The target is a putative zinc ribbon domain-containing protein from bacteria: MHNNTCLACGMPLNDKSDFGMKNEQGSFCKHCITPDQKVKSCEEIFNGGVQFFMTAIPGTEKNFAERIVRKNMNNLPYWKKNKSLCLKGAIATDKEFQEILSKLG

The starting binder is a nanobody (VHH): EVQLVESGGGLVQAGGSLRLFCAASGFIPDGSHDAWLRQAPGKRREWVALILFNGKTLYAKSVKDRFTISRDNAKNTVSLQMNSLKPEDTAIYFCAKLALFVLSISVSWGQGTQVTVSS

The site spans two neighbouring patches. The nanobody's CDR3 lies against a target loop running from C9 to P12 and nearby helical residues, including F52, F53, N72 and M73. Its CDR2, with parts of CDR1, CDR3 and the framework, faces the target's mostly helical C-terminal stretch, D94 to G105.

Residues are numbered sequentially along each chain, without an antibody numbering scheme. Every structure and effect here is predicted, and none comes from measurement.

## Candidate 1: L58F

In CDR2, L58 only grazes target Q98. With phenylalanine there, predicted affinity rises sharply, and this candidate becomes the running best.

The ring rests against target D94, K95 and Q98. Binder L37, W47 and L50 also gain contacts, with target G105, S102 and L101 respectively. A broad, flat side chain probably helps seat this whole face against the helix.

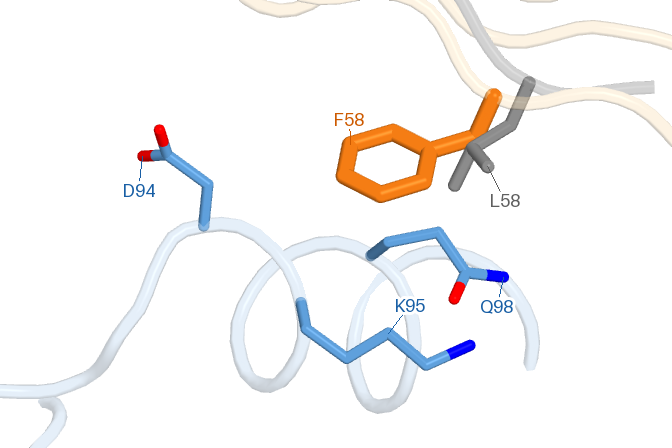
L58F is shown with the old side chain in gray, the new one in orange, and target D94, K95 and Q98 in blue. Throughout, dashed lines are the polar contacts of just the one model drawn; the discussion ignores those that don't recur across predictions.

## Candidate 2: L103V

L103 in CDR3 touches target C9, H31 and G48. Shortened to valine, it comes out behind in the prediction, so leucine stays.

Valine still meets target C9 and H31 but misses G48. Its shorter reach, or its branching close to the backbone, may fit this spot poorly.

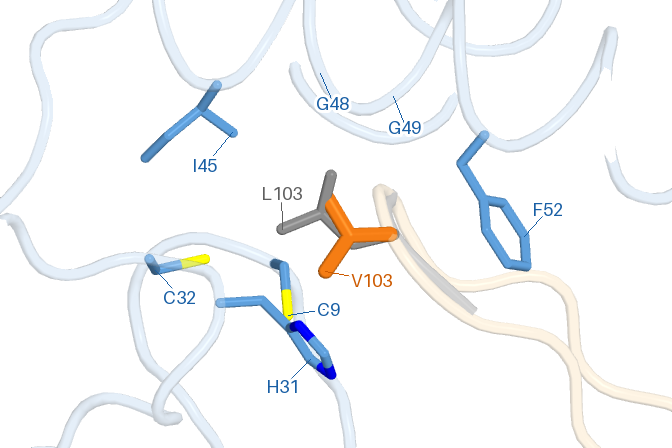
L103V is shown among target residues including C9, H31 and G48.

## Candidate 3: F58H

Histidine replaces the CDR2 ring that covers target D94, K95 and Q98. The predicted effect is strongly negative.

H58 hydrogen-bonds to target Q98 but leaves D94 and K95, while binder H33, L37 and W47 lose contacts farther along. The polar bond apparently cannot replace the packing of a larger, nonpolar ring.

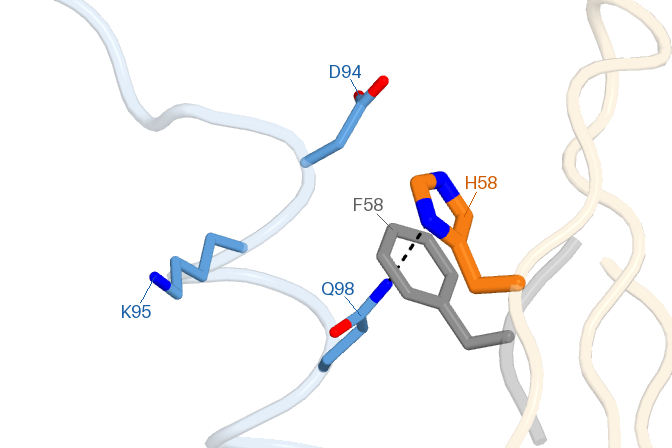
F58H appears beside target D94, K95 and Q98.

## Candidate 4: V102G

V102 in CDR3 nestles against target C9, N72 and M73, and its backbone hydrogen-bonds to that of C9. With glycine, predicted affinity falls steeply.

No reliable bound arrangement emerges, so new contacts cannot be read. Glycine removes the side chain and loosens the backbone, which could undermine both packing and hydrogen bonding.

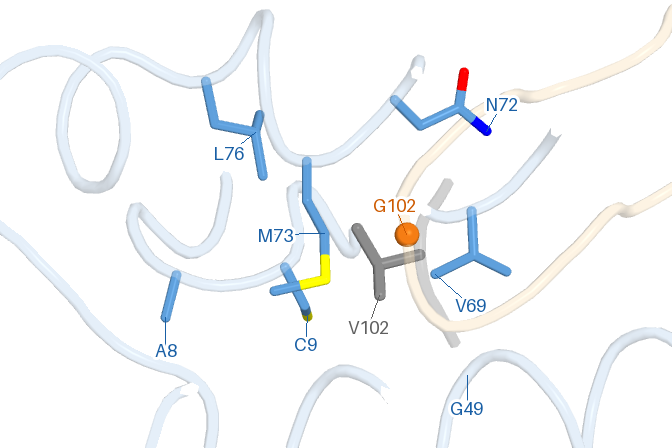
V102G is shown with target residues including C9, N72 and M73.

## Candidate 5: F58I/S104A

Binder F58 lies on target D94, K95 and Q98, while S104 in CDR3 brushes target M11, F52 and F53. The double edit comes out far behind in the prediction.

I58 loses target K95, A104 remains peripheral, and binder H33, L37 and W47 lose the same contacts as with F58H. That echo hints at the missing phenyl ring, though the two edits cannot be separated.

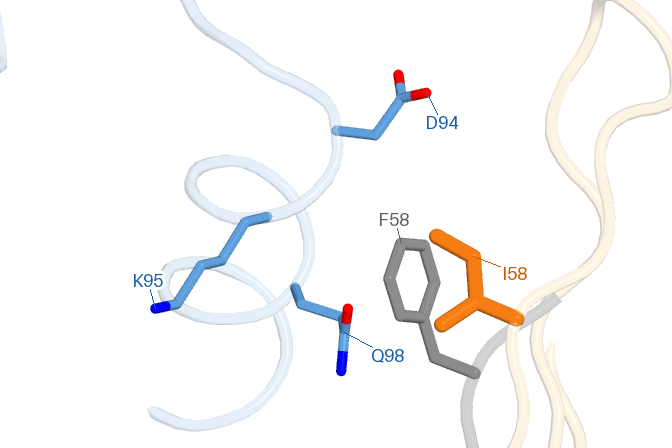
F58I appears with target D94, K95 and Q98.

## Candidate 6: L103Q

Glutamine takes the place of the CDR3 leucine touching target C9, H31 and G48. Predicted affinity is essentially unchanged, and the running best keeps leucine.

Q103 retains only target C9, yet avoids valine's penalty, so lost contacts alone do not explain this position. Perhaps it accepts longer side chains that are unbranched next to the backbone.

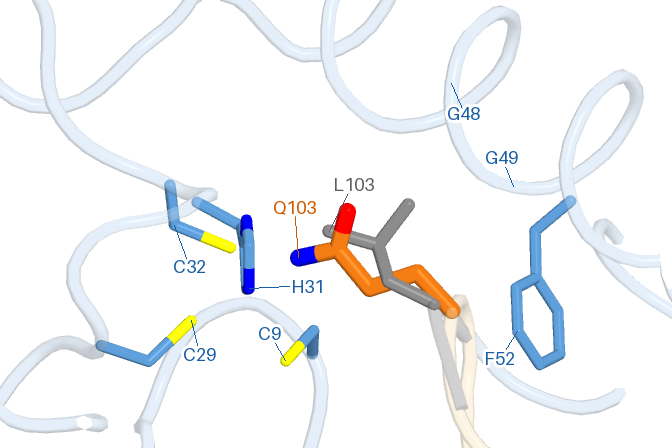
L103Q is shown near target C9, H31, G48 and their neighbours.

## Candidate 7: H33Y

In the running best, CDR1 residue H33 touches target F97 and L101. The predicted effect of tyrosine is negative.

Y33 keeps both partners, but framework residue L37 loses target G105. The bulkier ring may nudge the binder away from the end of the helix.

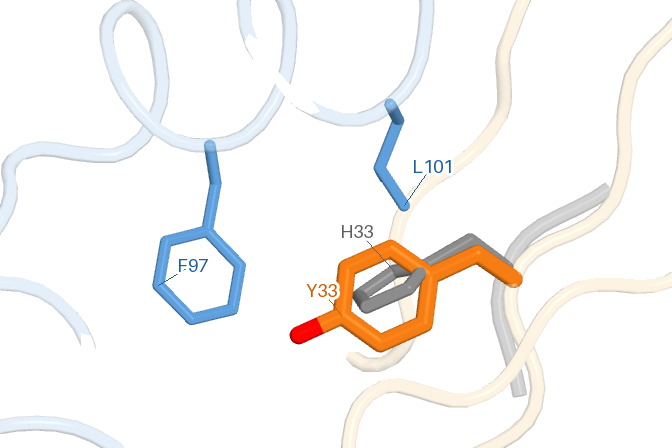
H33Y appears beside target F97 and L101.

## Candidate 8: L50F

L50 in CDR2 sits against target Q98 and L101. Phenylalanine comes out ahead in the prediction and joins F58 in the running best.

F50 keeps those partners and adds target S102, although binder L37 loses target G105. Wider coverage of the helix plausibly outweighs that loss.

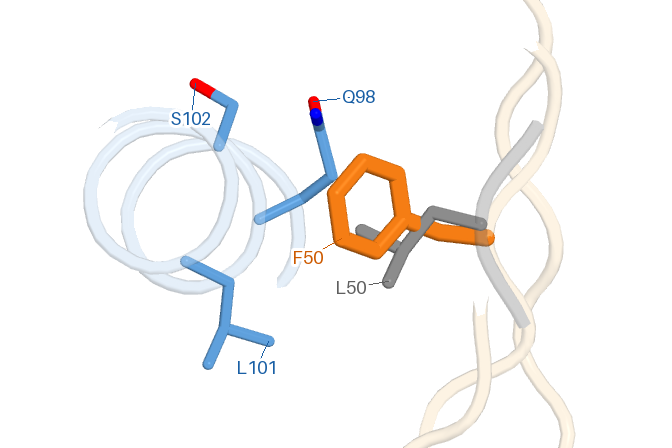
L50F is shown with target Q98, L101 and S102.

## Candidate 9: F101G

The CDR3 ring of F101 lies across target G10, M11 and P12. When glycine replaces it, predicted affinity falls.

G101 merely skims target C9, F53 and N72, and neighbouring binder V102 loses target N72. The ring likely supplies a broad surface that matches the target loop.

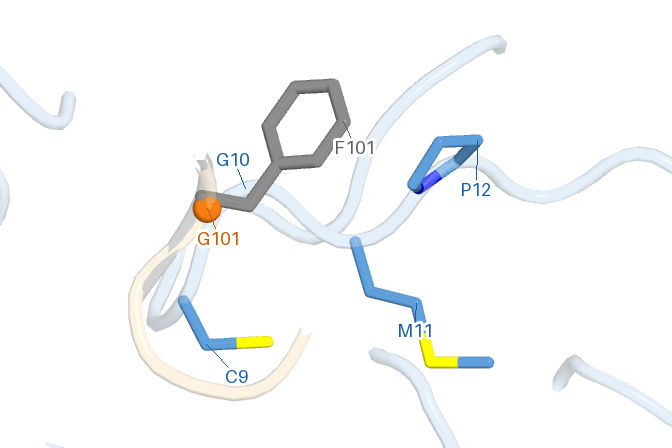
F101G appears with target C9, G10, M11 and P12.

## Candidate 10: H33N/F50R

Binder H33 contacts target F97 and L101, and binder F50 contacts target Q98, L101 and S102. Together, the edits have a positive predicted effect, and both enter the running best.

N33 touches only target L101. R50 lies along target Q98 and L101 and hydrogen-bonds to Q98 and the backbone of G105. Binder L37 regains target G105, and binder L52 picks up target F97. Arginine's long stem and polar tip seem suited to this helix end, but the smaller residue at 33 may matter too, and neither edit is tested alone.

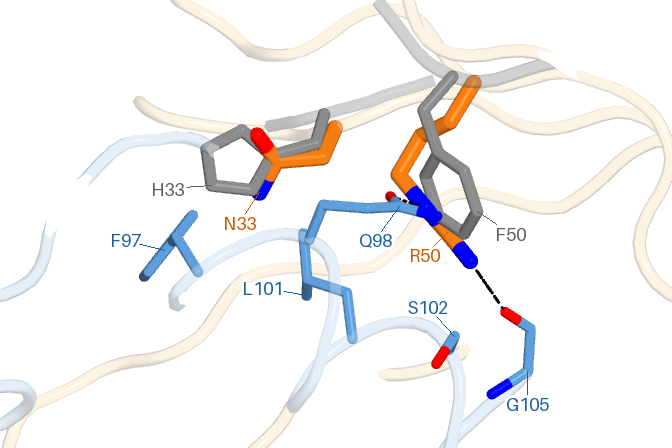
H33N/F50R is shown with target F97, Q98, L101, S102 and G105.

## Candidate 11: L52Q/N54R

In CDR2, L52 rests on target D94 and F97, while N54 hydrogen-bonds to D94. In the prediction, this pair of edits lands far behind the running best.

Q52 hydrogen-bonds to target D94 but gives up the packing, and R54 finds no lasting partner. Binder L37 and R50 lose target G105, and F58 loses target K95. New CDR3 contacts apparently do not compensate, and either edit could be responsible.

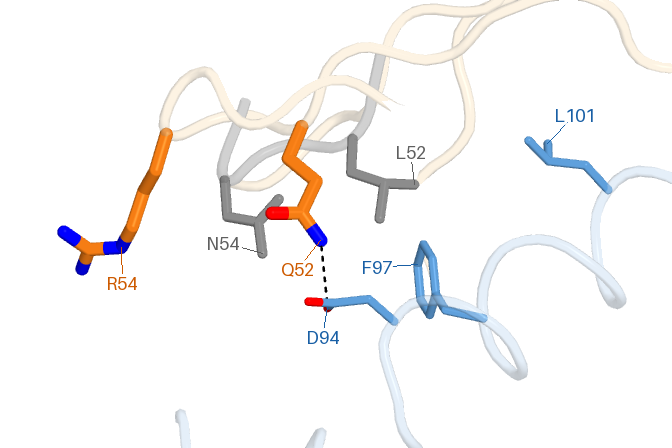
L52Q/N54R appears with target D94, F97 and L101.

## Candidate 12: F101L

Leucine replaces the CDR3 ring spanning target G10, M11 and P12. Predicted affinity falls sharply.

L101 keeps target G10 and P12 but misses M11, and binder R50 loses its hydrogen bond to target G105. Hydrophobic character alone seems insufficient here without the ring's shape.

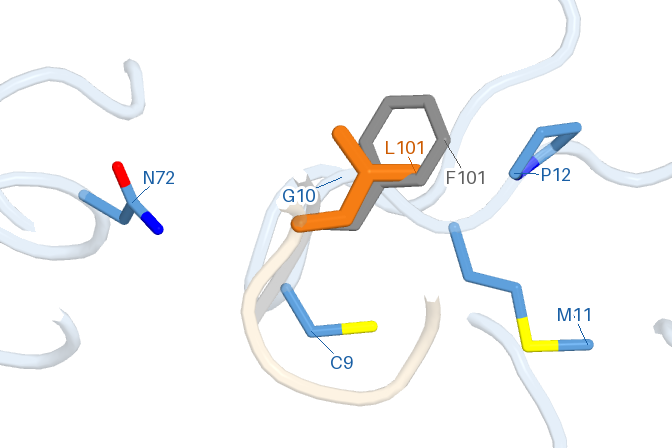
L101's edit, F101L, is shown beside target C9 to P12 and N72.

## Candidate 13: F101V

The same binder ring, still on target G10, M11 and P12, now becomes valine. The predicted effect is large and negative.

The bound arrangement is too uncertain to interpret. All three replacements suggest a preference for the ring. Contacts do not explain why glycine costs less, though it is compared with an earlier running best.

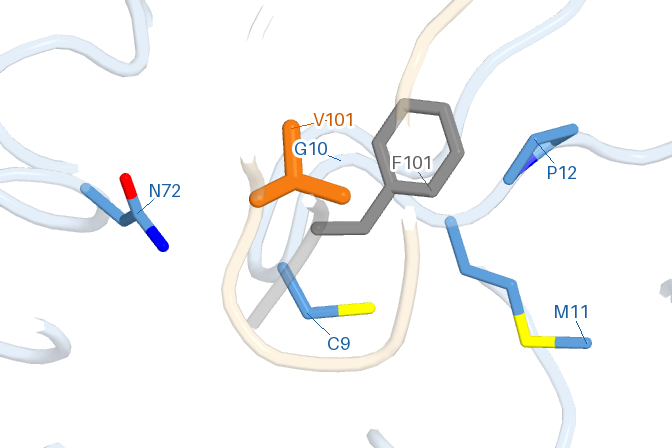
F101V appears beside target C9 to P12 and N72.

## Candidate 14: L52K

Lysine replaces the CDR2 leucine lying against target D94 and F97. This candidate comes out far behind in the prediction.

K52 forms a salt bridge with target D94 but leaves F97. Binder R50 also pairs with D94, dropping its hydrogen bond to target Q98, while N33 shifts from target L101 to F97. As with glutamine at 52, polar bonding seems a poor trade for nonpolar packing.

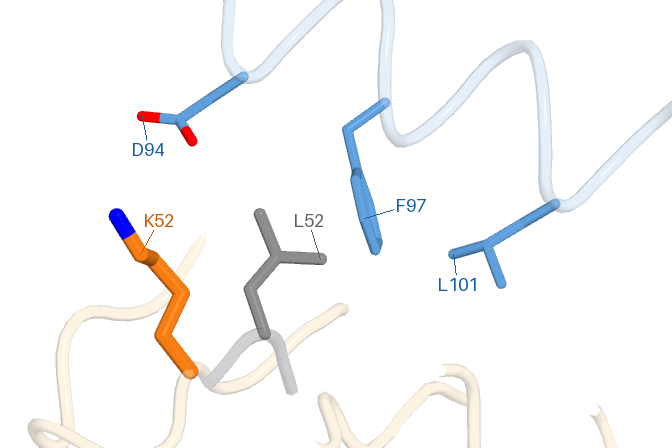
L52K is shown with target D94, F97 and L101.

## Candidate 15: L98Y

Binder L98 in CDR3 tucks against target L101 and L104. With tyrosine, predicted affinity falls a long way.

The complex cannot be modelled with confidence. A large ring with a polar hydroxyl may simply not fit among these leucines.

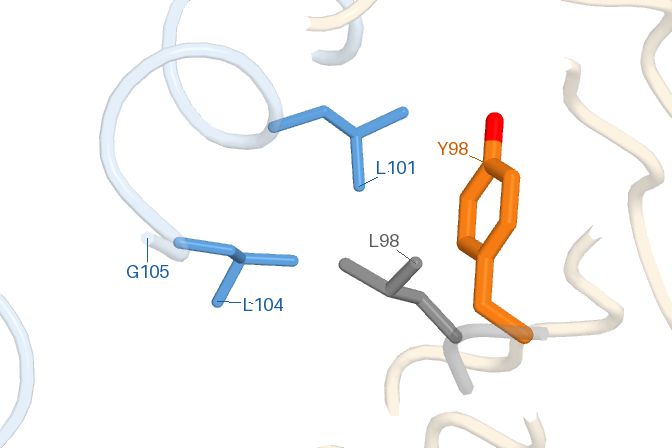
L98Y appears with target L101, L104 and G105.

## Candidate 16: D30S

D30 in CDR1 has no persistent contact with the target. The predicted effect of serine is negative, so aspartate stays.

S30 has no stable partner either, leaving the result unexplained by contacts. Loop shape or longer-range electrostatics might contribute.

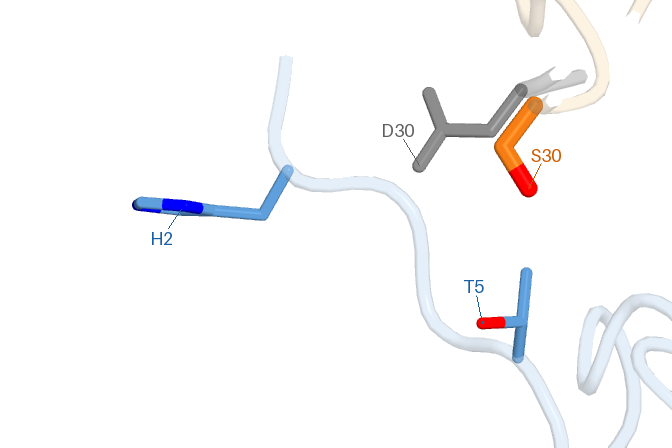
D30S is shown with target H2 and T5.

## What this target wants

The overall best is candidate 10, which differs from the start by H33N/L50R/L58F and comes out far ahead of it in the prediction.

Its sequence is: EVQLVESGGGLVQAGGSLRLFCAASGFIPDGSNDAWLRQAPGKRREWVARILFNGKTFYAKSVKDRFTISRDNAKNTVSLQMNSLKPEDTAIYFCAKLALFVLSISVSWGQGTQVTVSS

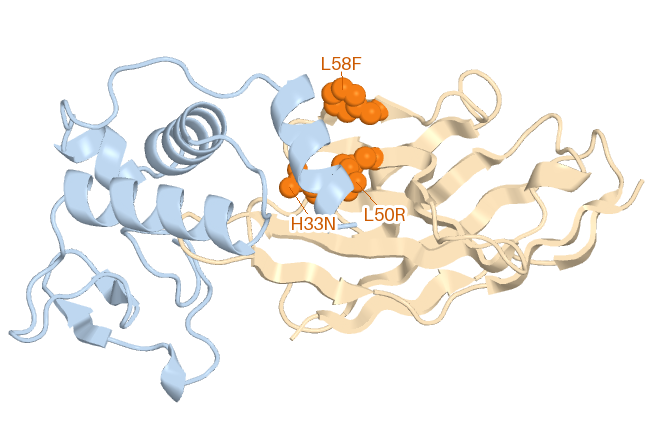
The final complex shows the target in pale blue and the binder in pale orange, with side chains that differ from the start as orange spheres.

Along the target's C-terminal helix, the predictions favor phenylalanine at binder position 58, covering target D94, K95 and Q98. They favor leucine at 52 against target F97, and leucine at 98 against target L101 and L104. Binder position 50 benefits from more reach than leucine offers, and does best as arginine paired with asparagine at 33.

At the target's C9 to P12 loop, they favor phenylalanine at binder position 101 and valine at 102, with its backbone hydrogen bond intact. Position 103 accepts leucine or glutamine, and binder D30 is worth keeping despite its lack of lasting contacts.

The predictions argue against shrinking the binder's rings at 58 and 101, and against glycine at 102, valine at 103, or tyrosine at 33 or 98. They also discourage giving up nonpolar packing at 52 or 58 in exchange for a hydrogen bond or salt bridge.